Substitutions in a minibinder against an Aeromonas integrase arm-type DNA-binding domain

Target sequence: MAKDLLSDSKIKAAKPKEKDYTLSDGEGLQLRVSVQGSKLWVFKYYRPADKTRTNMSFGSYPEVPLAKARELRQGARSLLAQGIDPKAHRDEQAQAAADQQAANSATFVVVN

Starting binder sequence: PPPPDDFDITRAILSGDPRAFERLIRALRRAIRRSRGAPEREADNRDLLRRALAAYRRLLRRRQ

The predicted pose of the binder on its target:
């Protein structure tokens, strides 16, 4: 299976077109280039529960560099191997953080 | 303004603010209407809406 197909030079050379388009790195990882010129990492996969095709974003290039996007792909594929939906997992992690923040605020103390 | 994405869900959850969810839900309903005829984009927007509504309901139950 082909993977790691992109390079920083290919990504930097990618210019906006009349419509959004994608460049594939393999194993579900794609870079979406918008008509405005933004570059967003997207991971395409099948939900474990019902096998529907879906995707999740990993953030924008270059804020999320290629090496990091590949690490995130590997983490998401590892969760999928365990039957865990990576998008749902991220939502639950955000919810746990929000619950912790609410508990801290109940003490009327702001800690950075 | 750009259409909503997964990070808007995360930001709304972390904000703890029901008005952020209300704005996001309205934007998602608009995005669904604009994506008619584009099945993959419509499905993505409906997934975002389902997740936003679930998180919003969870927030409202906690705040009652």
């Amino acid at each position: 299976m082909a993977k790691d197909l992109l390079s920083d030079s290919k990504i930097k050379a990618a210019k906006p077109k009349e419509k959004d388009y994608t460049l594939s790195d393999g194993e579900g990882l794609q870079l979406r280039v918008s008509v405005q010129g933004s570059k967003l990492w997207v991971f395409k996969y099948y939900r474990p529960a019902d096998k529907t095709r879906t995707n999740m974003s990993f953030g924008s290039y270059p804020e999320v560099p290629l090496a990091k996007a590949r690490e995130l792909r590997q983490g998401a594929r590892s969760l999928l191997a365990q039957g865990i939906d990576p998008k749902a997992h991220r939502d639950e992690q955000a919810q746990a953080a929000a619950d912790q923040q609410a508990a801290n605020s109940a003490t009327f103390v702001v800690v950075n | 303004p750009p259409p909503p994405d997964d990070f808007d869900i995360t930001r709304a959850i972390l904000s703890g603010d029901p008005r952020a969810f209300e704005r996001l839900i309205r934007a998602l309903r608009r995005a669904i209407r604009r994506s008619r005829g584009a099945p993959e984009r419509e499905a993505d927007n409906r997934d975002l809406l389902r997740r936003a509504l679930a998180a919003y309901r969870r927030l409202l139950r906690r705040r009652q």

The target is an integrase arm-type DNA-binding domain-containing protein from Aeromonas, and the sequence may be just one domain of it. The site combines a strand running through Asn55, Met56 and Ser57 with a helical stretch from Lys87 onward, where charged side chains surround a small nonpolar patch at Ala94. The 64-residue binder meets it with its first and third helices. Every structure described here, and every gain, loss or tie, comes from computation and not from measurement.

Each variant makes one substitution in the binder and is compared with the best design so far.

1. With p.Ile13Leu, the modelled interface deteriorates. Ile13, in the binder's first helix, rests against target Ala94 and Gln95, and leucine keeps both while also reaching Ala98. Nearby, binder Leu14 trades Ala94 for Ala98. Binder Asp6 gains a hydrogen bond to target Ser57 and a salt bridge to Arg90, while binder Arg58 loses its bridge to Glu92. This mix does not clearly explain the result, though isoleucine's branching may fit the patch better. Ile13 stays.

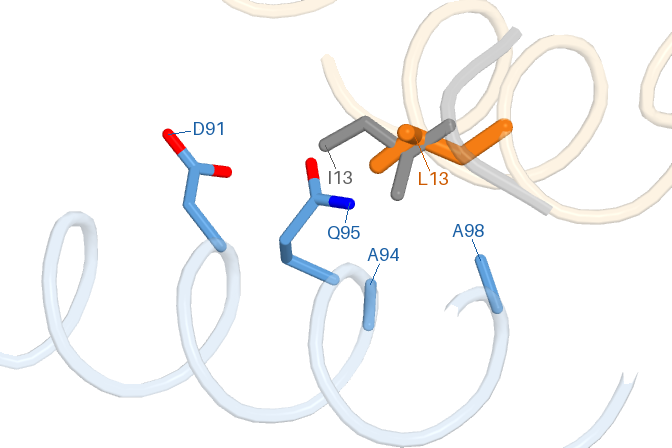
The p.Ile13Leu substitution beside target Asp91, Ala94, Gln95 and Ala98, with the old side chain in gray, the new one in orange and target residues in blue. These views use one predicted model apiece and draw its polar contacts as dashes; the discussion ignores those that don't recur across predictions.

2. The substitution p.Arg50Ala leaves the prediction about where it was. Arg50, in the binder's third helix, sits near target Arg47, one positive charge next to another, whereas alanine has no consistent contact with the target. Removing a like charge sounds helpful, but this pairing apparently costs little, perhaps because binder Asp47 also bridges to that target arginine. The substitution is not carried forward.

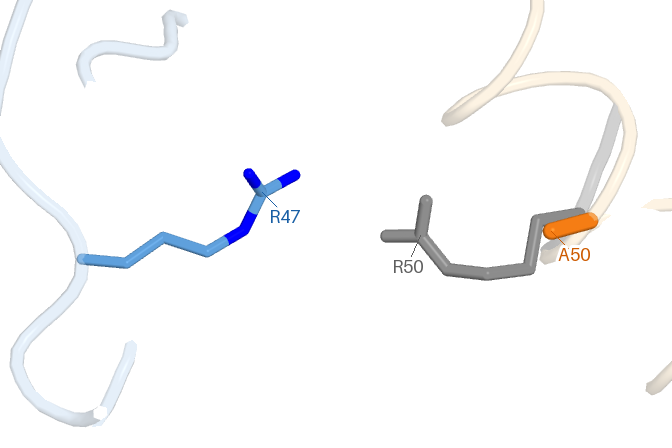
Binder position 50 with p.Arg50Ala, shown with target Arg47.

3. For p.Arg62Tyr, the modelled interface is essentially unchanged. Arg62, near the end of the third helix, forms a salt bridge with target Asp99, which tyrosine only grazes. The bridge from binder Arg58 to target Glu92 also disappears. Since the design tolerates both losses, neither ion pair seems to carry much weight. Arg62 is retained.

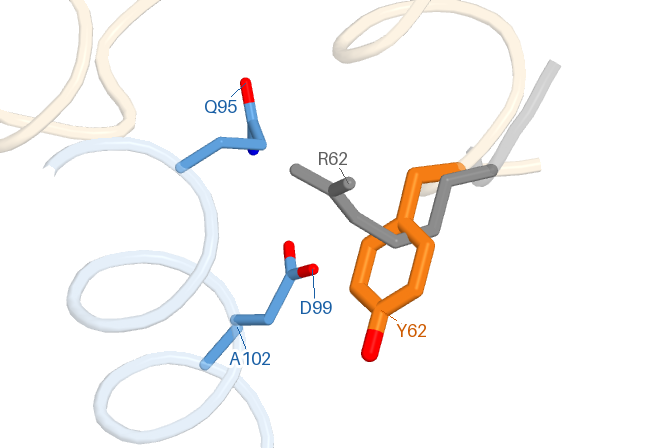
A close view of p.Arg62Tyr with target Gln95, Asp99 and Ala102.

4. The p.Asp44Glu variant comes out ahead in the prediction. Asp44, in the third helix, makes a hydrogen bond to Asn55 on the target strand. Glutamate keeps that bond, lies against Asn55 and adds a salt bridge to target Arg32. The charge is the same, so the likely benefit is reach: an extra methylene lets the carboxylate serve both partners. Binder Arg41 also ends up near the like charge of Arg32, without cancelling the gain. This becomes the best design so far, and Glu44 is carried forward.

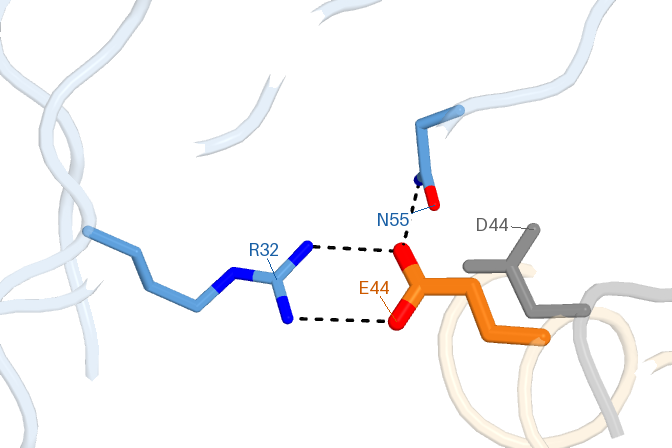
The p.Asp44Glu substitution alongside target Arg32 and Asn55.

5. After p.Asp6Gln, the modelled interface deteriorates sharply. Asp6, in the first helix, nestles against target Met56 and hydrogen-bonds to the backbone of Ser57. With glutamine, the binder cannot be placed reliably, so there are no new contacts to interpret. Glutamine is both longer and uncharged, and either difference could upset a close approach to the strand backbone. Asp6 stays.

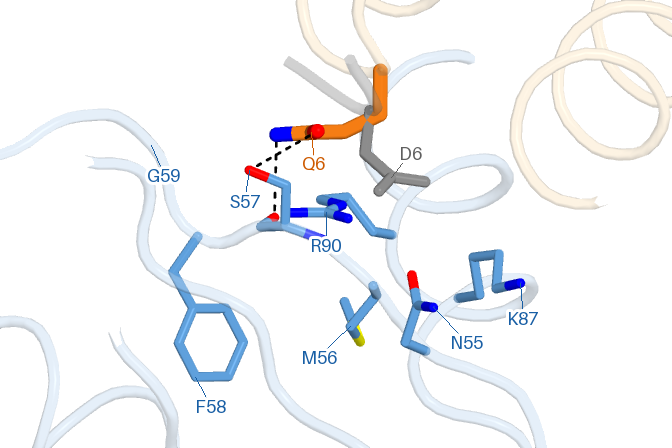
Position 6 with p.Asp6Gln, among target residues Asn55 to Gly59, Lys87 and Arg90.

6. Making p.Arg62Lys gives a near tie in the prediction. In the best design so far, Arg62 both leans on target Asp99 and forms a salt bridge with it, and lysine preserves the bridge with less close packing. Together with the tyrosine result, this suggests a tolerant position at the edge of the interface, where keeping or losing the charge matters little. The design keeps arginine.

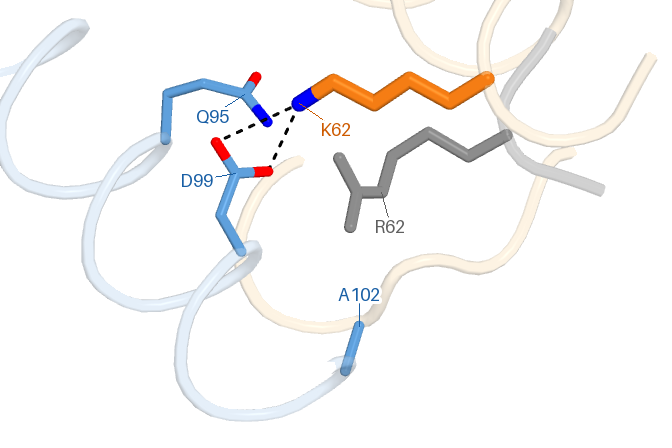
The p.Arg62Lys substitution near target Gln95, Asp99 and Ala102.

7. With p.Phe7Asn, the modelled interface improves. In the starting model, this first-helix phenylalanine lies along target Ser57, Phe58 and Gly59, but in the best design so far it only brushes Ser57. Asparagine instead makes a hydrogen bond to target Arg90. The likely explanation is that a large ring doing little work gives way to a small amide whose oxygen suits a guanidinium group. Asn7 joins Glu44 in the best design so far.

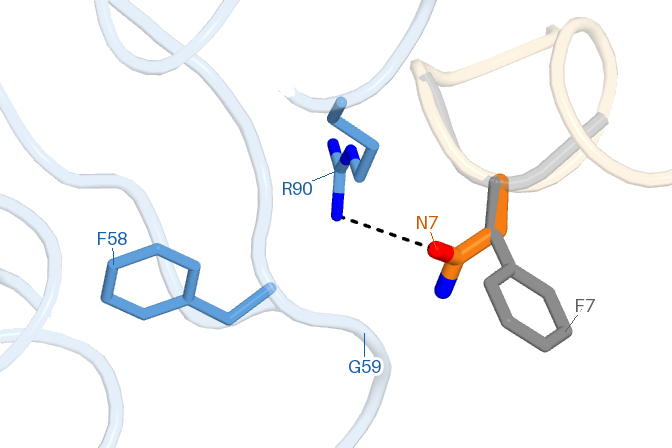
A close view of p.Phe7Asn with target Phe58, Gly59 and Arg90.

8. The p.Ile9Val variant finishes roughly level in the prediction. Ile9, in the first helix, has only glancing contact with target Asp91, and the same is true of valine. Both are branched, nonpolar residues, and the carbon removed seems to contribute little to the interface. Ile9 is left in place.

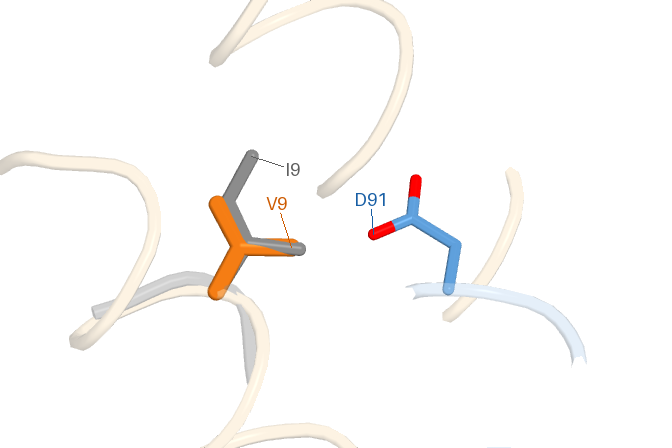
Binder position 9 with p.Ile9Val, next to target Asp91.

9. Introducing p.Asp5Met puts the design behind in the prediction. Asp5, in the loop just before the first helix, skims target Leu40 and Ser57. Methionine settles against Leu40, a reasonable nonpolar pairing, but the hydrogen bond from binder Asn7 to target Arg90 is lost. Accommodating the longer side chain may shift this end of the binder, sacrificing a contact that is worth more than the new one. Asp5 stays.

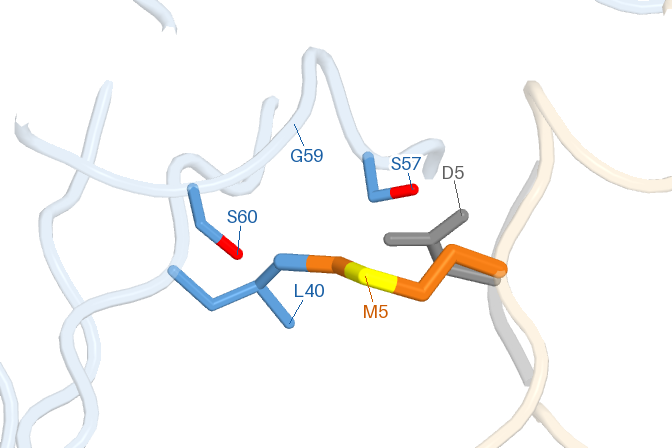
The p.Asp5Met substitution with target Leu40, Ser57, Gly59 and Ser60.

10. With p.Asp6Phe, the design falls far behind in the prediction. Asp6 at this stage sits against target Met56 and hydrogen-bonds with Ser57, with both backbone and side-chain atoms involved. The phenylalanine variant yields no trustworthy binding arrangement. A ring cannot replace the carboxylate's hydrogen bonding, and its bulk probably keeps the binder from approaching the strand closely. The substitution is dropped.

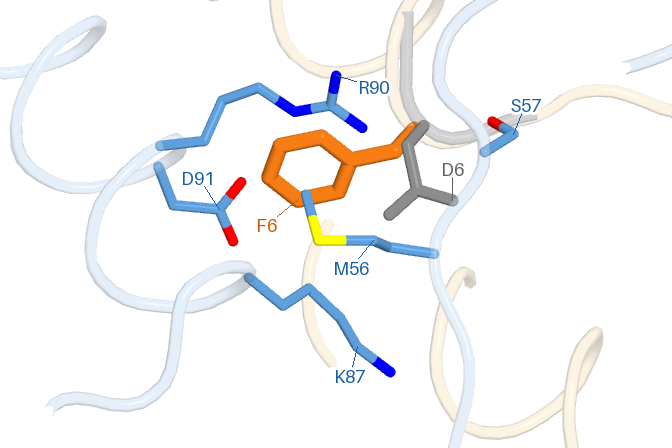
The p.Asp6Phe variant laid onto the earlier design's pose, with target Met56, Ser57, Lys87, Arg90 and Asp91.

11. The modelled interface deteriorates greatly with p.Ile13Lys. Where isoleucine covers target Ala94 and Gln95, lysine makes no lasting contact, and the binder takes up a different pose. Burying a charged amine against an alanine methyl group is generally costly, which may explain the move. Since even leucine does worse here, the position appears sensitive to shape as well as polarity. Ile13 is kept.

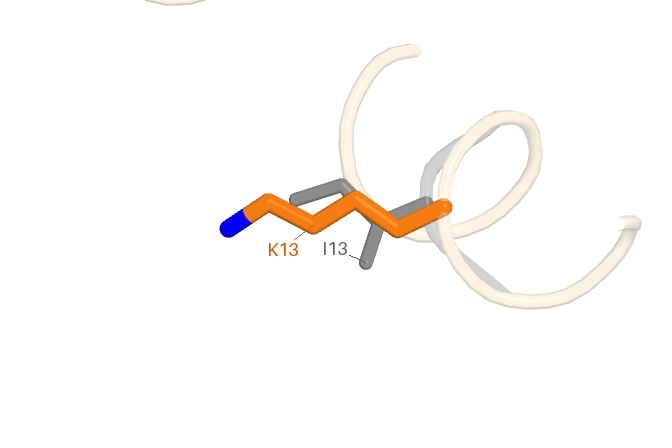
The p.Ile13Lys substitution with the old binder laid onto the new pose, where no target residue is near enough to be drawn.

12. With p.Gly16Asn, the design comes out ahead in the prediction. Gly16, in the loop after the first helix, has no stable contact with the target. Asparagine rests on target Ala98 and hydrogen-bonds to its backbone, extending the interface along the target helix. Asparagine also tolerates some backbone turns usually occupied by glycine, so it may add this contact without straining the loop. The best design so far now carries Asn7, Asn16 and Glu44.

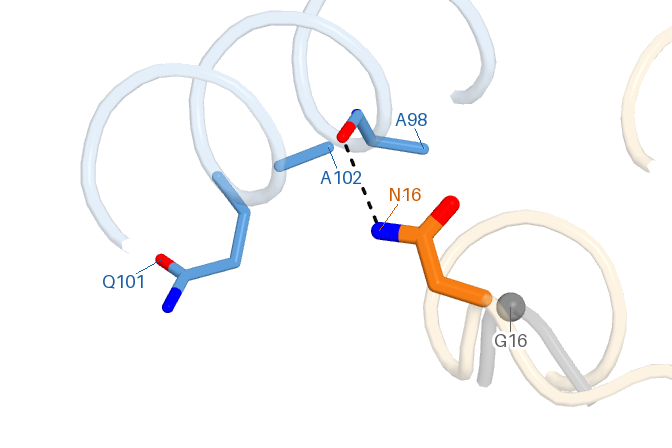
A close view of p.Gly16Asn with target Ala98, Gln101 and Ala102.

13. The substitution p.Asp5Ser makes no real difference to the modelled interface. Aspartate's faint contacts with target Leu40 and Ser57 become a faint contact with Ser57 alone. The negative charge therefore seems dispensable, which suggests that methionine's setback arises from its size or nonpolar character. The design continues with Asp5.

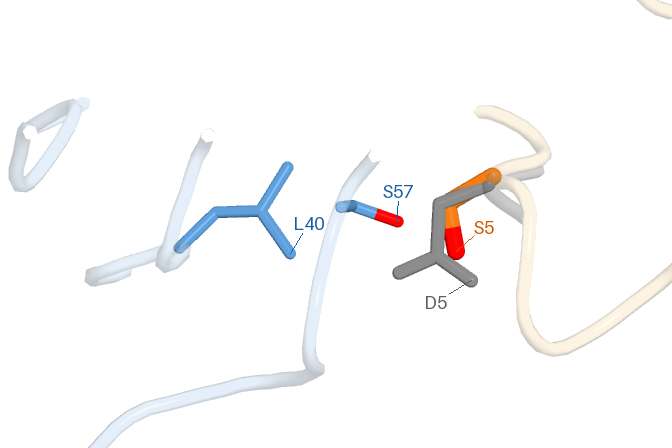
Position 5 with p.Asp5Ser, beside target Leu40 and Ser57.

14. For p.Asp6Glu, the modelled interface deteriorates. Glutamate touches target Met56, Ser57 and Lys87, but the hydrogen bonds that Asp6 makes with Ser57 are gone. A new hydrogen bond from binder Glu40 to target Asn55 does not make up the difference. The loss is milder than with glutamine or phenylalanine, suggesting that the charge helps but aspartate's short length is needed too. The same lengthening that helps at position 44 hurts here, and Asp6 stays.

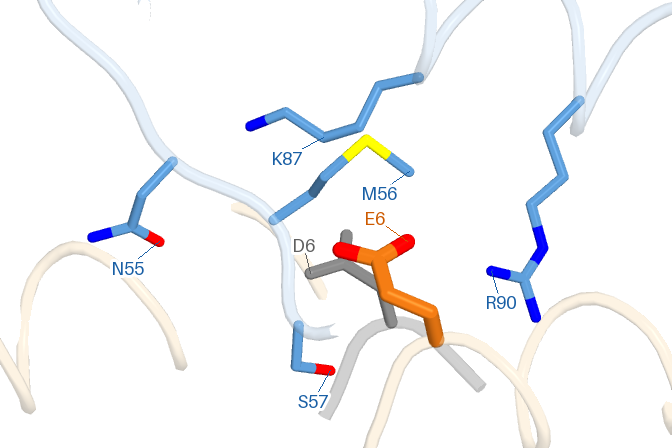
The p.Asp6Glu substitution with target Asn55, Met56, Ser57, Lys87 and Arg90.

15. The p.Arg58Tyr variant comes out well behind in the prediction. Arg58, in the third helix, lies along target Gln95 and forms a salt bridge with Asp99. With tyrosine, the model finds no dependable placement for the binder. The lost charge, the lost geometry and the bulk of the ring are all possible causes, and this variant alone cannot separate them. Arg58 is retained.

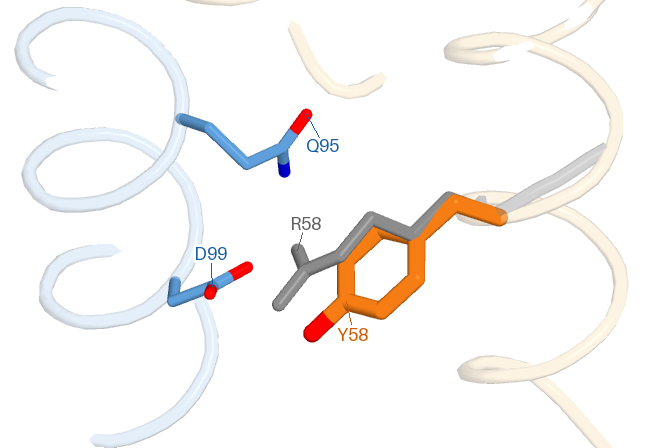
The p.Arg58Tyr variant laid onto the earlier design's pose, with target Gln95 and Asp99.

16. With p.Arg58His, the modelled interface holds about steady. Histidine keeps the contact with target Gln95 and replaces the salt bridge to Asp99 with a hydrogen bond. Because histidine is usually mostly neutral, a full positive charge does not seem essential, and a ring as such is tolerated. Tyrosine may simply be too large, or hold its hydroxyl in the wrong place for Asp99. With nothing gained, Arg58 remains.

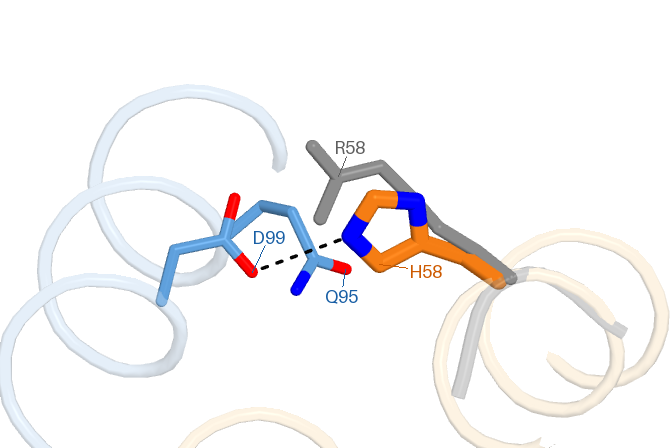
Binder position 58 with p.Arg58His, facing target Gln95 and Asp99.

17. After p.Arg51Tyr, the modelled interface deteriorates severely. Arg51, in the third helix, lies against target Lys87 despite their like charges and forms a salt bridge with Asp91. The tyrosine variant has no reliable pose. Arginine's flexible chain and its bridge to Asp91 probably outweigh any repulsion from Lys87, although a single replacement cannot distinguish losing these from adding a ring that does not fit. Arg51 stays.

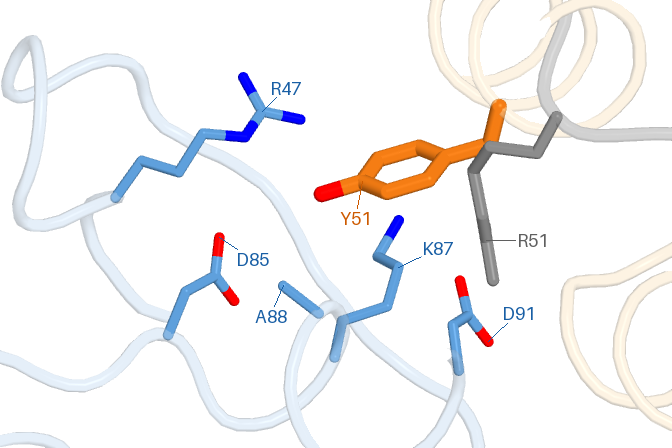
The p.Arg51Tyr substitution among target Arg47, Asp85, Lys87, Ala88 and Asp91.

The best design overall combines p.Phe7Asn, p.Gly16Asn and p.Asp44Glu. It comes out far ahead of the starting binder in the prediction, and its interface is modelled with confidence.

Final binder sequence: PPPPDDNDITRAILSNDPRAFERLIRALRRAIRRSRGAPEREAENRDLLRRALAAYRRLLRRRQ

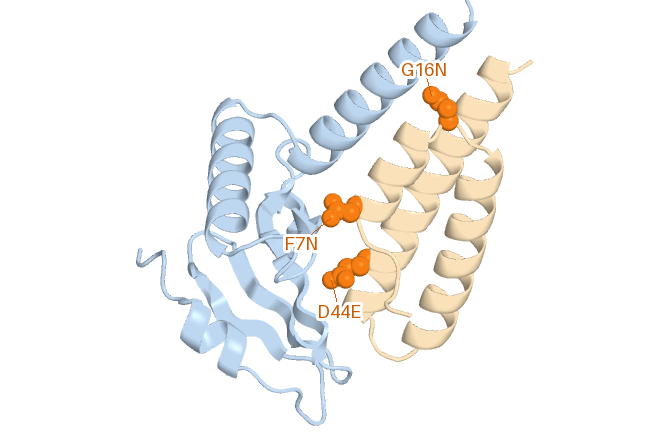
The whole final complex, with the target in pale blue, the binder in pale orange and the side chains that differ from the start as orange spheres.

For this target, the predictions favor a largely polar interface with one closely fitted nonpolar patch. In the binder's first helix, that means a short carboxylate at position 6 for target Met56 and Ser57, and isoleucine at 13 over Ala94 and Gln95. Small amides are favored at 7, for target Arg90, and at 16, for the backbone of Ala98.

In the third helix, the predictions favor glutamate at 44 to span target Arg32 and Asn55, arginine at 51 for Asp91, and arginine or histidine at 58 to contact Gln95 and donate to Asp99. Binder Leu14 against target Ala94, and binder Asp47 between target Arg47 and Lys87, also belong to the modelled interface, but neither is tested here. Positions 9, 50 and 62 tolerate the replacements tried, and position 5 accepts serine.

The changes to avoid, going by these predictions, are longer or bulkier residues at 6, lysine or even leucine at 13, methionine at 5, and tyrosine at 51 or 58.